The target is Na(+)-translocating NADH-quinone reductase subunit B from Gammaproteobacteria.

Target sequence: MIKFLMSSIAKQPISIDKLEVQSFEMNVYLVKLHTLHSAGFVYDKNDRPMRFHNSQQVRDAFEQCDVKEAVMVHDSPYDEMVGNPNKAEQSTEMPFSMQQPY

Starting antibody Fv, with heavy (HC) and light (LC) chains each numbered sequentially: VH: EVQLVESGAEVKKPGSSVKVSCKASGGDFKYYAISWVRQAPGQGLEWMGRILPFIEVTRYAQKFQGRVTITADESTSTAYMELSSLRSEDTAVYYCARSNDEGSKWVLAYWGQGTTVTVSS VL: QSALTQPASVSGSLGQSVTISCTGTSSNIGGYDSVSWYQQHPGKAPNLMIYDSKRASGVSNRFSGSKSGNTASLTISGLQAEDEADYYCSSPTNRFDLVFGGGTKLTVL

A model of the two together, with the target as the first chain:
Amino acid sequence: MIKFLMSSIAKQPISIDKLEVQSFEMNVYLVKLHTLHSAGFVYDKNDRPMRFHNSQQVRDAFEQCDVKEAVMVHDSPYDEMVGNPNKAEQSTEMPFSMQQPY
Amino acid sequence: EVQLVESGAEVKKPGSSVKVSCKASGGDFKYYAISWVRQAPGQGLEWMGRILPFIEVTRYAQKFQGRVTITADESTSTAYMELSSLRSEDTAVYYCARSNDEGSKWVLAYWGQGTTVTVSS
Amino acid sequence: QSALTQPASVSGSLGQSVTISCTGTSSNIGGYDSVSWYQQHPGKAPNLMIYDSKRASGVSNRFSGSKSGNTASLTISGLQAEDEADYYCSSPTNRFDLVFGGGTKLTVL
Repeated sequence: MIKFLMSSIAKQPISIDKLEVQSFEMNVYLVKLHTLHSAGFVYDKNDRPMRFHNSQQVRDAFEQCDVKEAVMVHDSPYDEMVGNPNKAEQSTEMPFSMQQPY
Repeated sequence: EVQLVESGAEVKKPGSSVKVSCKASGGDFKYYAISWVRQAPGQGLEWMGRILPFIEVTRYAQKFQGRVTITADESTSTAYMELSSLRSEDTAVYYCARSNDEGSKWVLAYWGQGTTVTVSS
Repeated sequence: QSALTQPASVSGSLGQSVTISCTGTSSNIGGYDSVSWYQQHPGKAPNLMIYDSKRASGVSNRFSGSKSGNTASLTISGLQAEDEADYYCSSPTNRFDLVFGGGTKLTVL
């Protein structure tokens, strides 16, 4: 798994097979990319996972990329993990629109 | 309420550069696009480019590519537009404008008062 | 010159209605719903009136926007003296630029 630098993507748009918007808590989203060669999270210029605060920020950040599939992934590890810790983790994937303008 | 205050008027010689500032208040600066639009005397509006501060992504109109640089400083809630290699036809009023509250970068909802830049020998 | 074509001027009498057209191509107006209209009085910054065929906050219901194909229209009903101004349309393009029309001077007779 590699790191995708947001500044690099902004300068040289890439082809993205799958874009995952991972929601951990209200107003905190991380983005995971799957490309032909690699998969990994998007990072800011300070080498930290880039935090997005709403869906429109994600659409704006990747508007020039060729995104073939995008999903919202909800994971509730903080409040719900106690109930079923040993089951295979199930993320709920929902379609995420990359349409512009939205 | 959202307000944009631009820096004062400038008189410049051909070949020099100008840097106009745009201080925003009344909103969360980094989440809204800032566009720069100019208007030559007696002429229409001309979009120069924009910045999305939260990701530091810029887009420039082709006409200005290579001469314009748009930046933002989140700590002071200020955007900047620098235009280099000035010519007399760059004499214009330069506006900054912020996206609407819905975050659409296509919609210029709040405008600065404009900065007059005069380029003359 | 301008990417979007507007008539140079239009006029109407007090109380009448006028429509200002803004014509582009499939690469801008025809491909996007995000057409905006701005009013500019002499010596002042532009003011957003219409976006996405909706009125901006505080804008009179005498102003309305519509779009069909490659043409957007601003309609002003019940013309008042203060409506005398320049009007500009704008649209996104498929290159992610924003473009303006050349502007229309509205004269209220």

All structures and binding effects described here are computed, and none is measured.

The first variant carries HC I55T in CDR-H2, where the isoleucine lies against target Met6, Met50 and Ala61. The swap is predicted to greatly enhance affinity, and this variant becomes the template, the design on which further swaps are made. Threonine keeps Met6 and Ala61 but gives up Met50, while HC Val57 reaches Ala61 and HC Thr58 gains a backbone hydrogen bond to target Gln64. A smaller side chain may let the neighbouring stretch of loop settle closer.

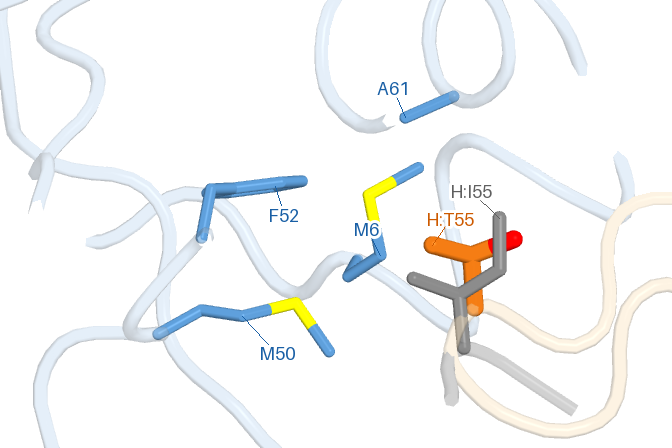
HC I55T beside target Met6, Met50, Phe52 and Ala61, with the old side chain gray, the new one orange and target residues blue. Dashes in these pictures mark polar contacts in a single prediction; the text follows the consensus of the predictions, so the two can differ.

The next variant combines HC F54L + LC D33E. The CDR-H2 phenylalanine contacts target Met50, Phe52 and Gln57, and the CDR-L1 aspartate contacts target Tyr102. The modelled interface is plausibly much less stable, so the template stays. Leucine loses Gln57, glutamate only grazes Tyr102, and the HC Thr58 hydrogen bond disappears. Loss of the aromatic ring may be responsible, though this pair cannot separate the two swaps.

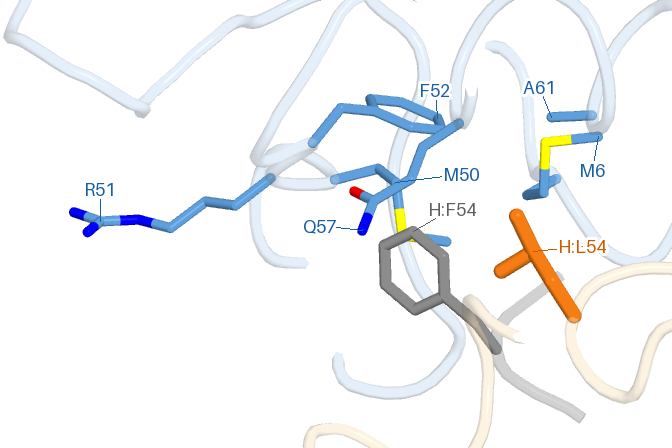
HC F54L with nearby target residues, including Met50, Arg51, Phe52 and Gln57.

In LC S34Y + LC F96Y, the CDR-L1 serine being replaced has no lasting contact, and the CDR-L3 phenylalanine rests against target Glu63 and Gln100. Predicted binding is worse than that of the template, and neither swap is kept. LC Tyr34 brushes target Pro101, while LC Tyr96 trades Gln100 for Gln64 and hydrogen bonds to the Glu63 backbone. The new bond may not repay the cost of accommodating larger polar side chains.

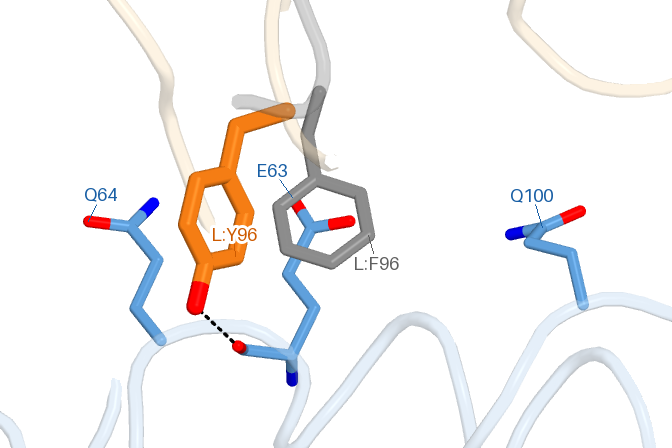
LC F96Y with target Glu63, Gln64 and Gln100.

HC E56G + LC F96K replaces a CDR-H2 glutamate that forms a salt bridge with target Lys45, along with the ring beside target Glu63 and Gln100. The pair is expected to be highly detrimental to binding and is dropped. The complex cannot be modelled reliably, so its contacts are unknown. Glycine cannot form the salt bridge and may loosen the loop, but the lysine could also contribute.

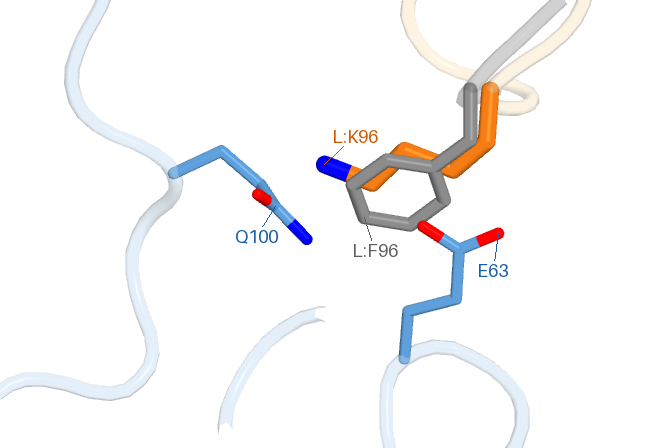
LC F96K with target Glu63 and Gln100.

HC F54L is next made alone, again replacing the ring that meets target Met50, Phe52 and Gln57. Compared with the template, it produces much looser predicted binding and is not retained. Leucine holds only Phe52, and LC Phe96 loses target Glu63. This swap is thus sufficient for a large penalty, probably because leucine cannot span the surface that a flat ring covers.

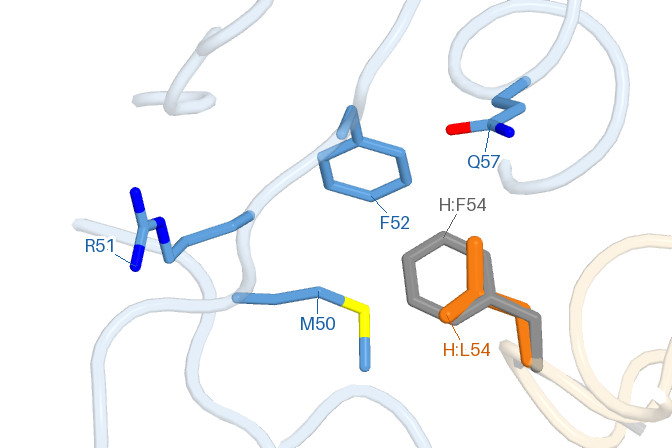
HC F54L with target Met50, Arg51, Phe52 and Gln57.

HC T55L exchanges the threonine that touches target Met6 and Ala61. The swap sharply reduces computed affinity, and threonine stays. Leucine keeps both partners and adds target Asp60, but HC Val57 leaves Ala61 and HC Thr58 loses its bond to target Gln64. Both contacts arrived with threonine, which suggests that bulk here holds the adjacent loop away from the target.

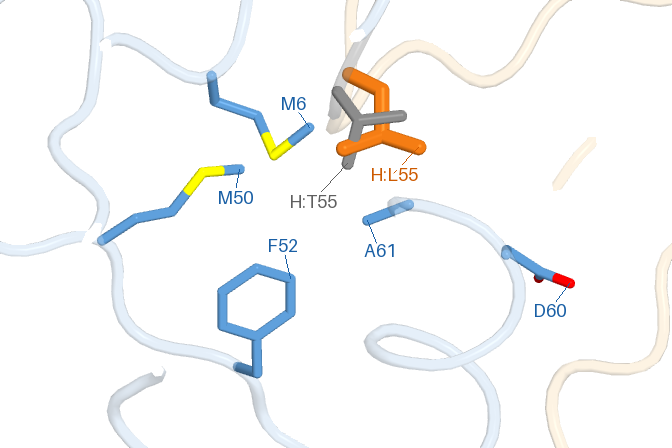
HC T55L among target Met6, Met50, Phe52, Asp60 and Ala61.

LC F96K alone puts a positive charge in place of the ring contacting target Glu63 and Gln100. The predicted interface is plausibly less stable, and the template is unchanged. Lysine still touches Glu63 but forms no salt bridge and loses Gln100, so nonpolar contact seems more useful here than charge. The penalty is milder than when HC E56G accompanies it, suggesting that the glycine adds a cost of its own.

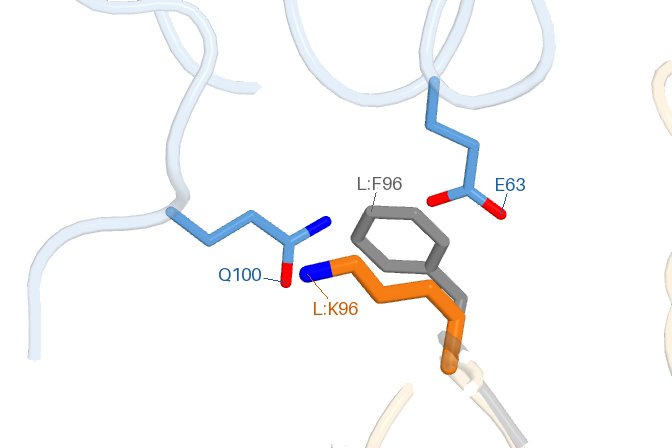
LC F96K beside target Glu63 and Gln100.

HC T55M + LC Y32G alters the threonine next to target Met6 and Ala61 and a CDR-L1 tyrosine lying against target Tyr102. Computed binding is far worse than that of the template, and the pair is discarded. No dependable bound arrangement emerges. Crowding by methionine and loss of the tyrosine ring are both possible causes.

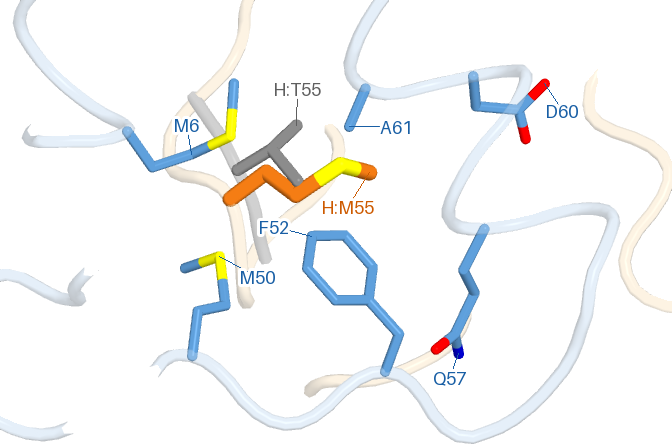
HC T55M with surrounding target residues, including Met6, Met50, Asp60 and Ala61.

LC Y32L + LC D33W changes two adjacent CDR-L1 residues that both contact target Tyr102. The pair is predicted to be neutral for binding and is not adopted. LC Leu32 now meets target Pro101, and LC Trp33 meets Gln100 and Pro101. One set of contacts near the end of the target chain appears to substitute for another of similar worth.

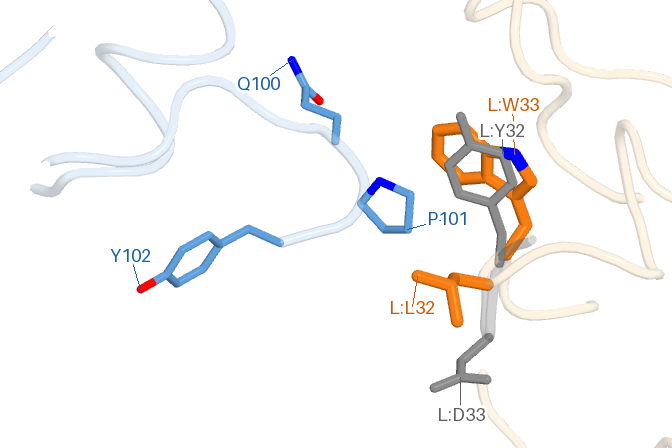
LC Y32L + LC D33W with target Gln100, Pro101 and Tyr102.

HC F54N places a small amide where phenylalanine contacts target Met50, Phe52 and Gln57. The swap produces far looser computed binding than the template, which keeps its phenylalanine. The binder's placement is too uncertain to assign contacts. As with leucine, the likely problem is the missing aromatic surface, and a polar group is also a poor match for Met50 and Phe52.

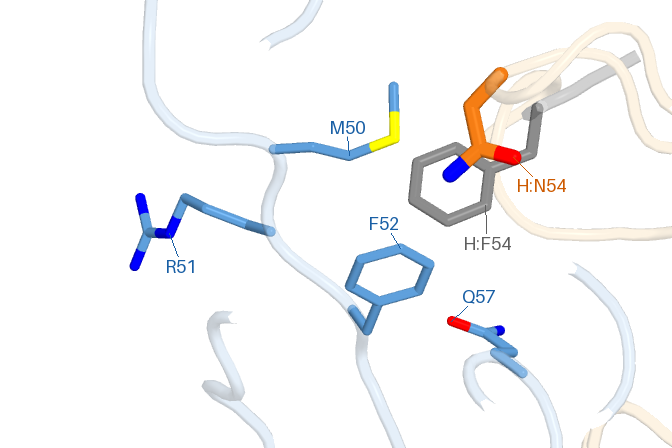
HC F54N with target Met50, Arg51, Phe52 and Gln57.

LC D33P replaces the aspartate beside target Tyr102. The swap is neutral with respect to predicted affinity, so the template stands. Proline makes no persistent contact and LC Tyr32 also leaves Tyr102, while HC Trp106 in CDR-H3 picks up target Pro101. The Tyr102 contacts again appear replaceable.

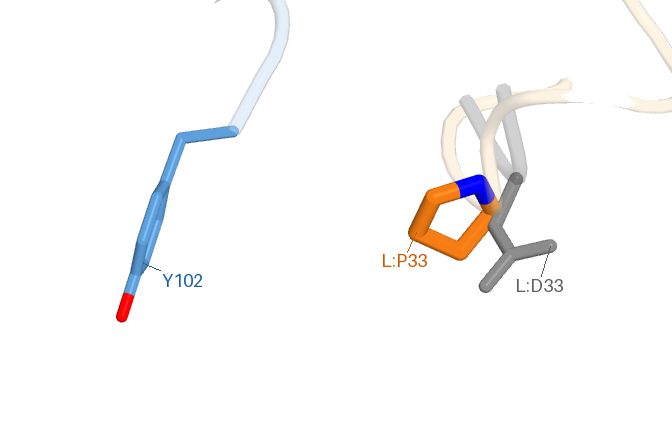
LC D33P with target Tyr102.

HC R50E reverses the charge of a CDR-H2 arginine that forms a salt bridge with target Glu63. The modelled interface is plausibly far less stable, and arginine is retained. No trustworthy geometry is obtained for the complex. Glutamate presumably turns attraction into repulsion at an acidic patch that includes target Asp60 as well as Glu63.

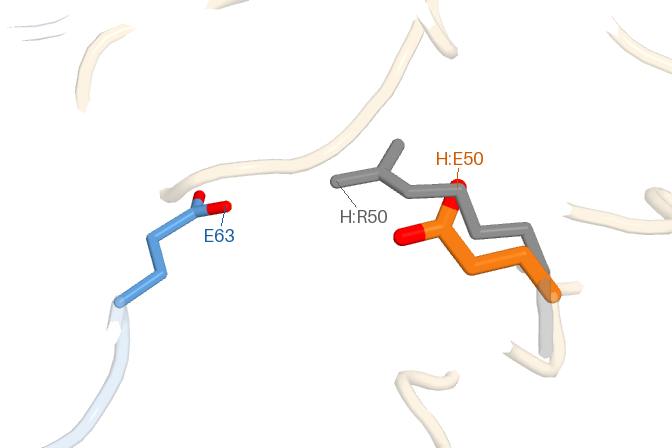
HC R50E with target Glu63.

HC T55M is then made alone, at the threonine contacting target Met6 and Ala61. Predicted binding is far worse than that of the template, and the swap is set aside. The bound position is again unresolved. Methionine does not need LC Y32G to incur a large penalty and, like isoleucine and leucine, may be too large for this site.

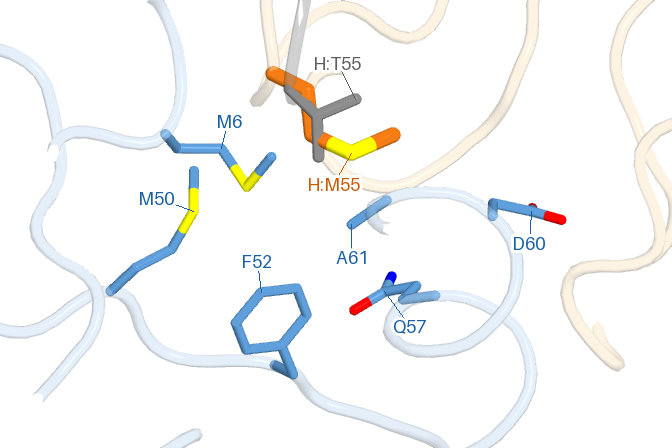
HC T55M among target Met6, Met50, Phe52, Gln57, Asp60 and Ala61.

HC R59M replaces a CDR-H2 arginine that only skims target Glu63 and Gln64. Relative to the template, it is expected to be strongly detrimental to binding and is not carried forward. Methionine rests against Gln64, and the direct contacts do not explain so large an effect. The arginine may attract the acidic patch from a distance or support the loop's shape.

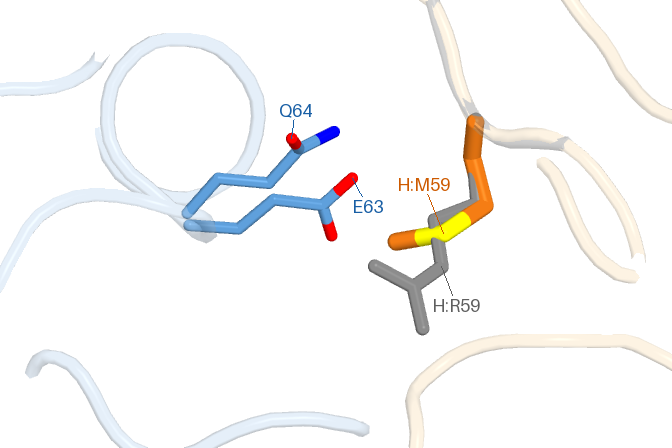
HC R59M with target Glu63 and Gln64.

LC F96L puts an aliphatic side chain in place of the ring against target Glu63 and Gln100. It produces tighter predicted binding, and this variant becomes the template. Leucine keeps both partners, while HC Val57 gains Glu63 and HC Trp106 gains target Pro101. Taken with the tyrosine and lysine variants, this suggests that a compact nonpolar residue fits best against the carbon portions of these polar side chains.

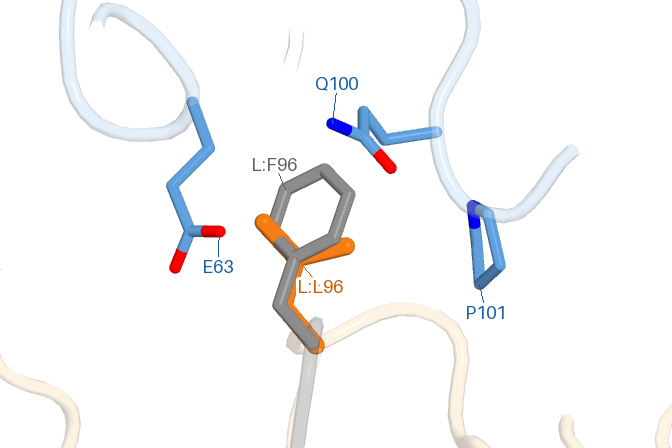
LC F96L with target Glu63, Gln100 and Pro101.

HC L52V + LC T93S shortens a CDR-H2 leucine contacting target Asp60 and a CDR-L3 threonine in marginal contact with target Pro101. The pair enhances predicted affinity over the new template and is kept. Neither new residue contacts the target consistently. LC Leu96 gains target Gln64, while HC Val57 loses Glu63, and HC Trp106 and LC Tyr32 lose Pro101. These contacts do not readily explain the gain, and neither swap can be credited separately.

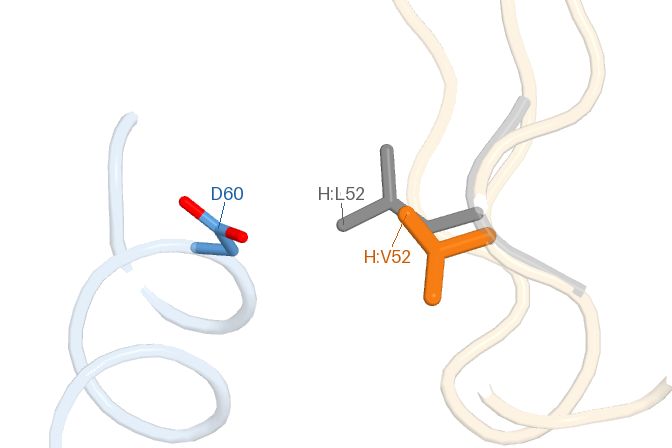
HC L52V with target Asp60.

The best design overall carries HC L52V + HC I55T + LC T93S + LC F96L. Its interface is modelled with confidence, and its predicted binding is far better than that of the starting Fv.

Final sequence: VH: EVQLVESGAEVKKPGSSVKVSCKASGGDFKYYAISWVRQAPGQGLEWMGRIVPFTEVTRYAQKFQGRVTITADESTSTAYMELSSLRSEDTAVYYCARSNDEGSKWVLAYWGQGTTVTVSS VL: QSALTQPASVSGSLGQSVTISCTGTSSNIGGYDSVSWYQQHPGKAPNLMIYDSKRASGVSNRFSGSKSGNTASLTISGLQAEDEADYYCSSPSNRLDLVFGGGTKLTVL

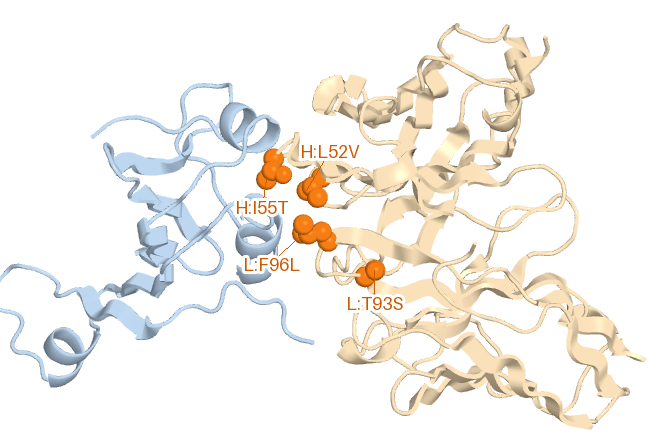
The whole final complex, with the target pale blue, the binder pale orange and side chains that differ from the start as orange spheres.

The predictions favor a binder centred on CDR-H2, with an aromatic HC Phe54 across target Met50, Phe52 and Gln57 and a small HC Thr55 beside target Met6. Threonine appears to leave room for HC Val57 to reach target Ala61 and for HC Thr58 to make its backbone bond to target Gln64. They also favor complementary charge: HC Arg50 pairs with target Glu63, HC Lys105 with Asp60 and Glu63, and HC Glu56 with Lys45, while HC Arg59 matters despite little direct contact. Hydrogen bonds from HC Tyr31 to target His53 and from HC Trp106 to target Gln100 add to the final interface, although no variant tests those positions or HC Lys105.

Leucine is the preferred residue among those tried at LC 96, and the smaller HC Val52 and LC Ser93 are favored as a pair. LC 32 and 33 tolerate several replacements without benefit. The predictions argue against removing the ring at HC 54, adding bulk at HC 55, giving up the positive charge at HC 50 or 59, placing lysine at LC 96 and, less certainly, removing the glutamate at HC 56.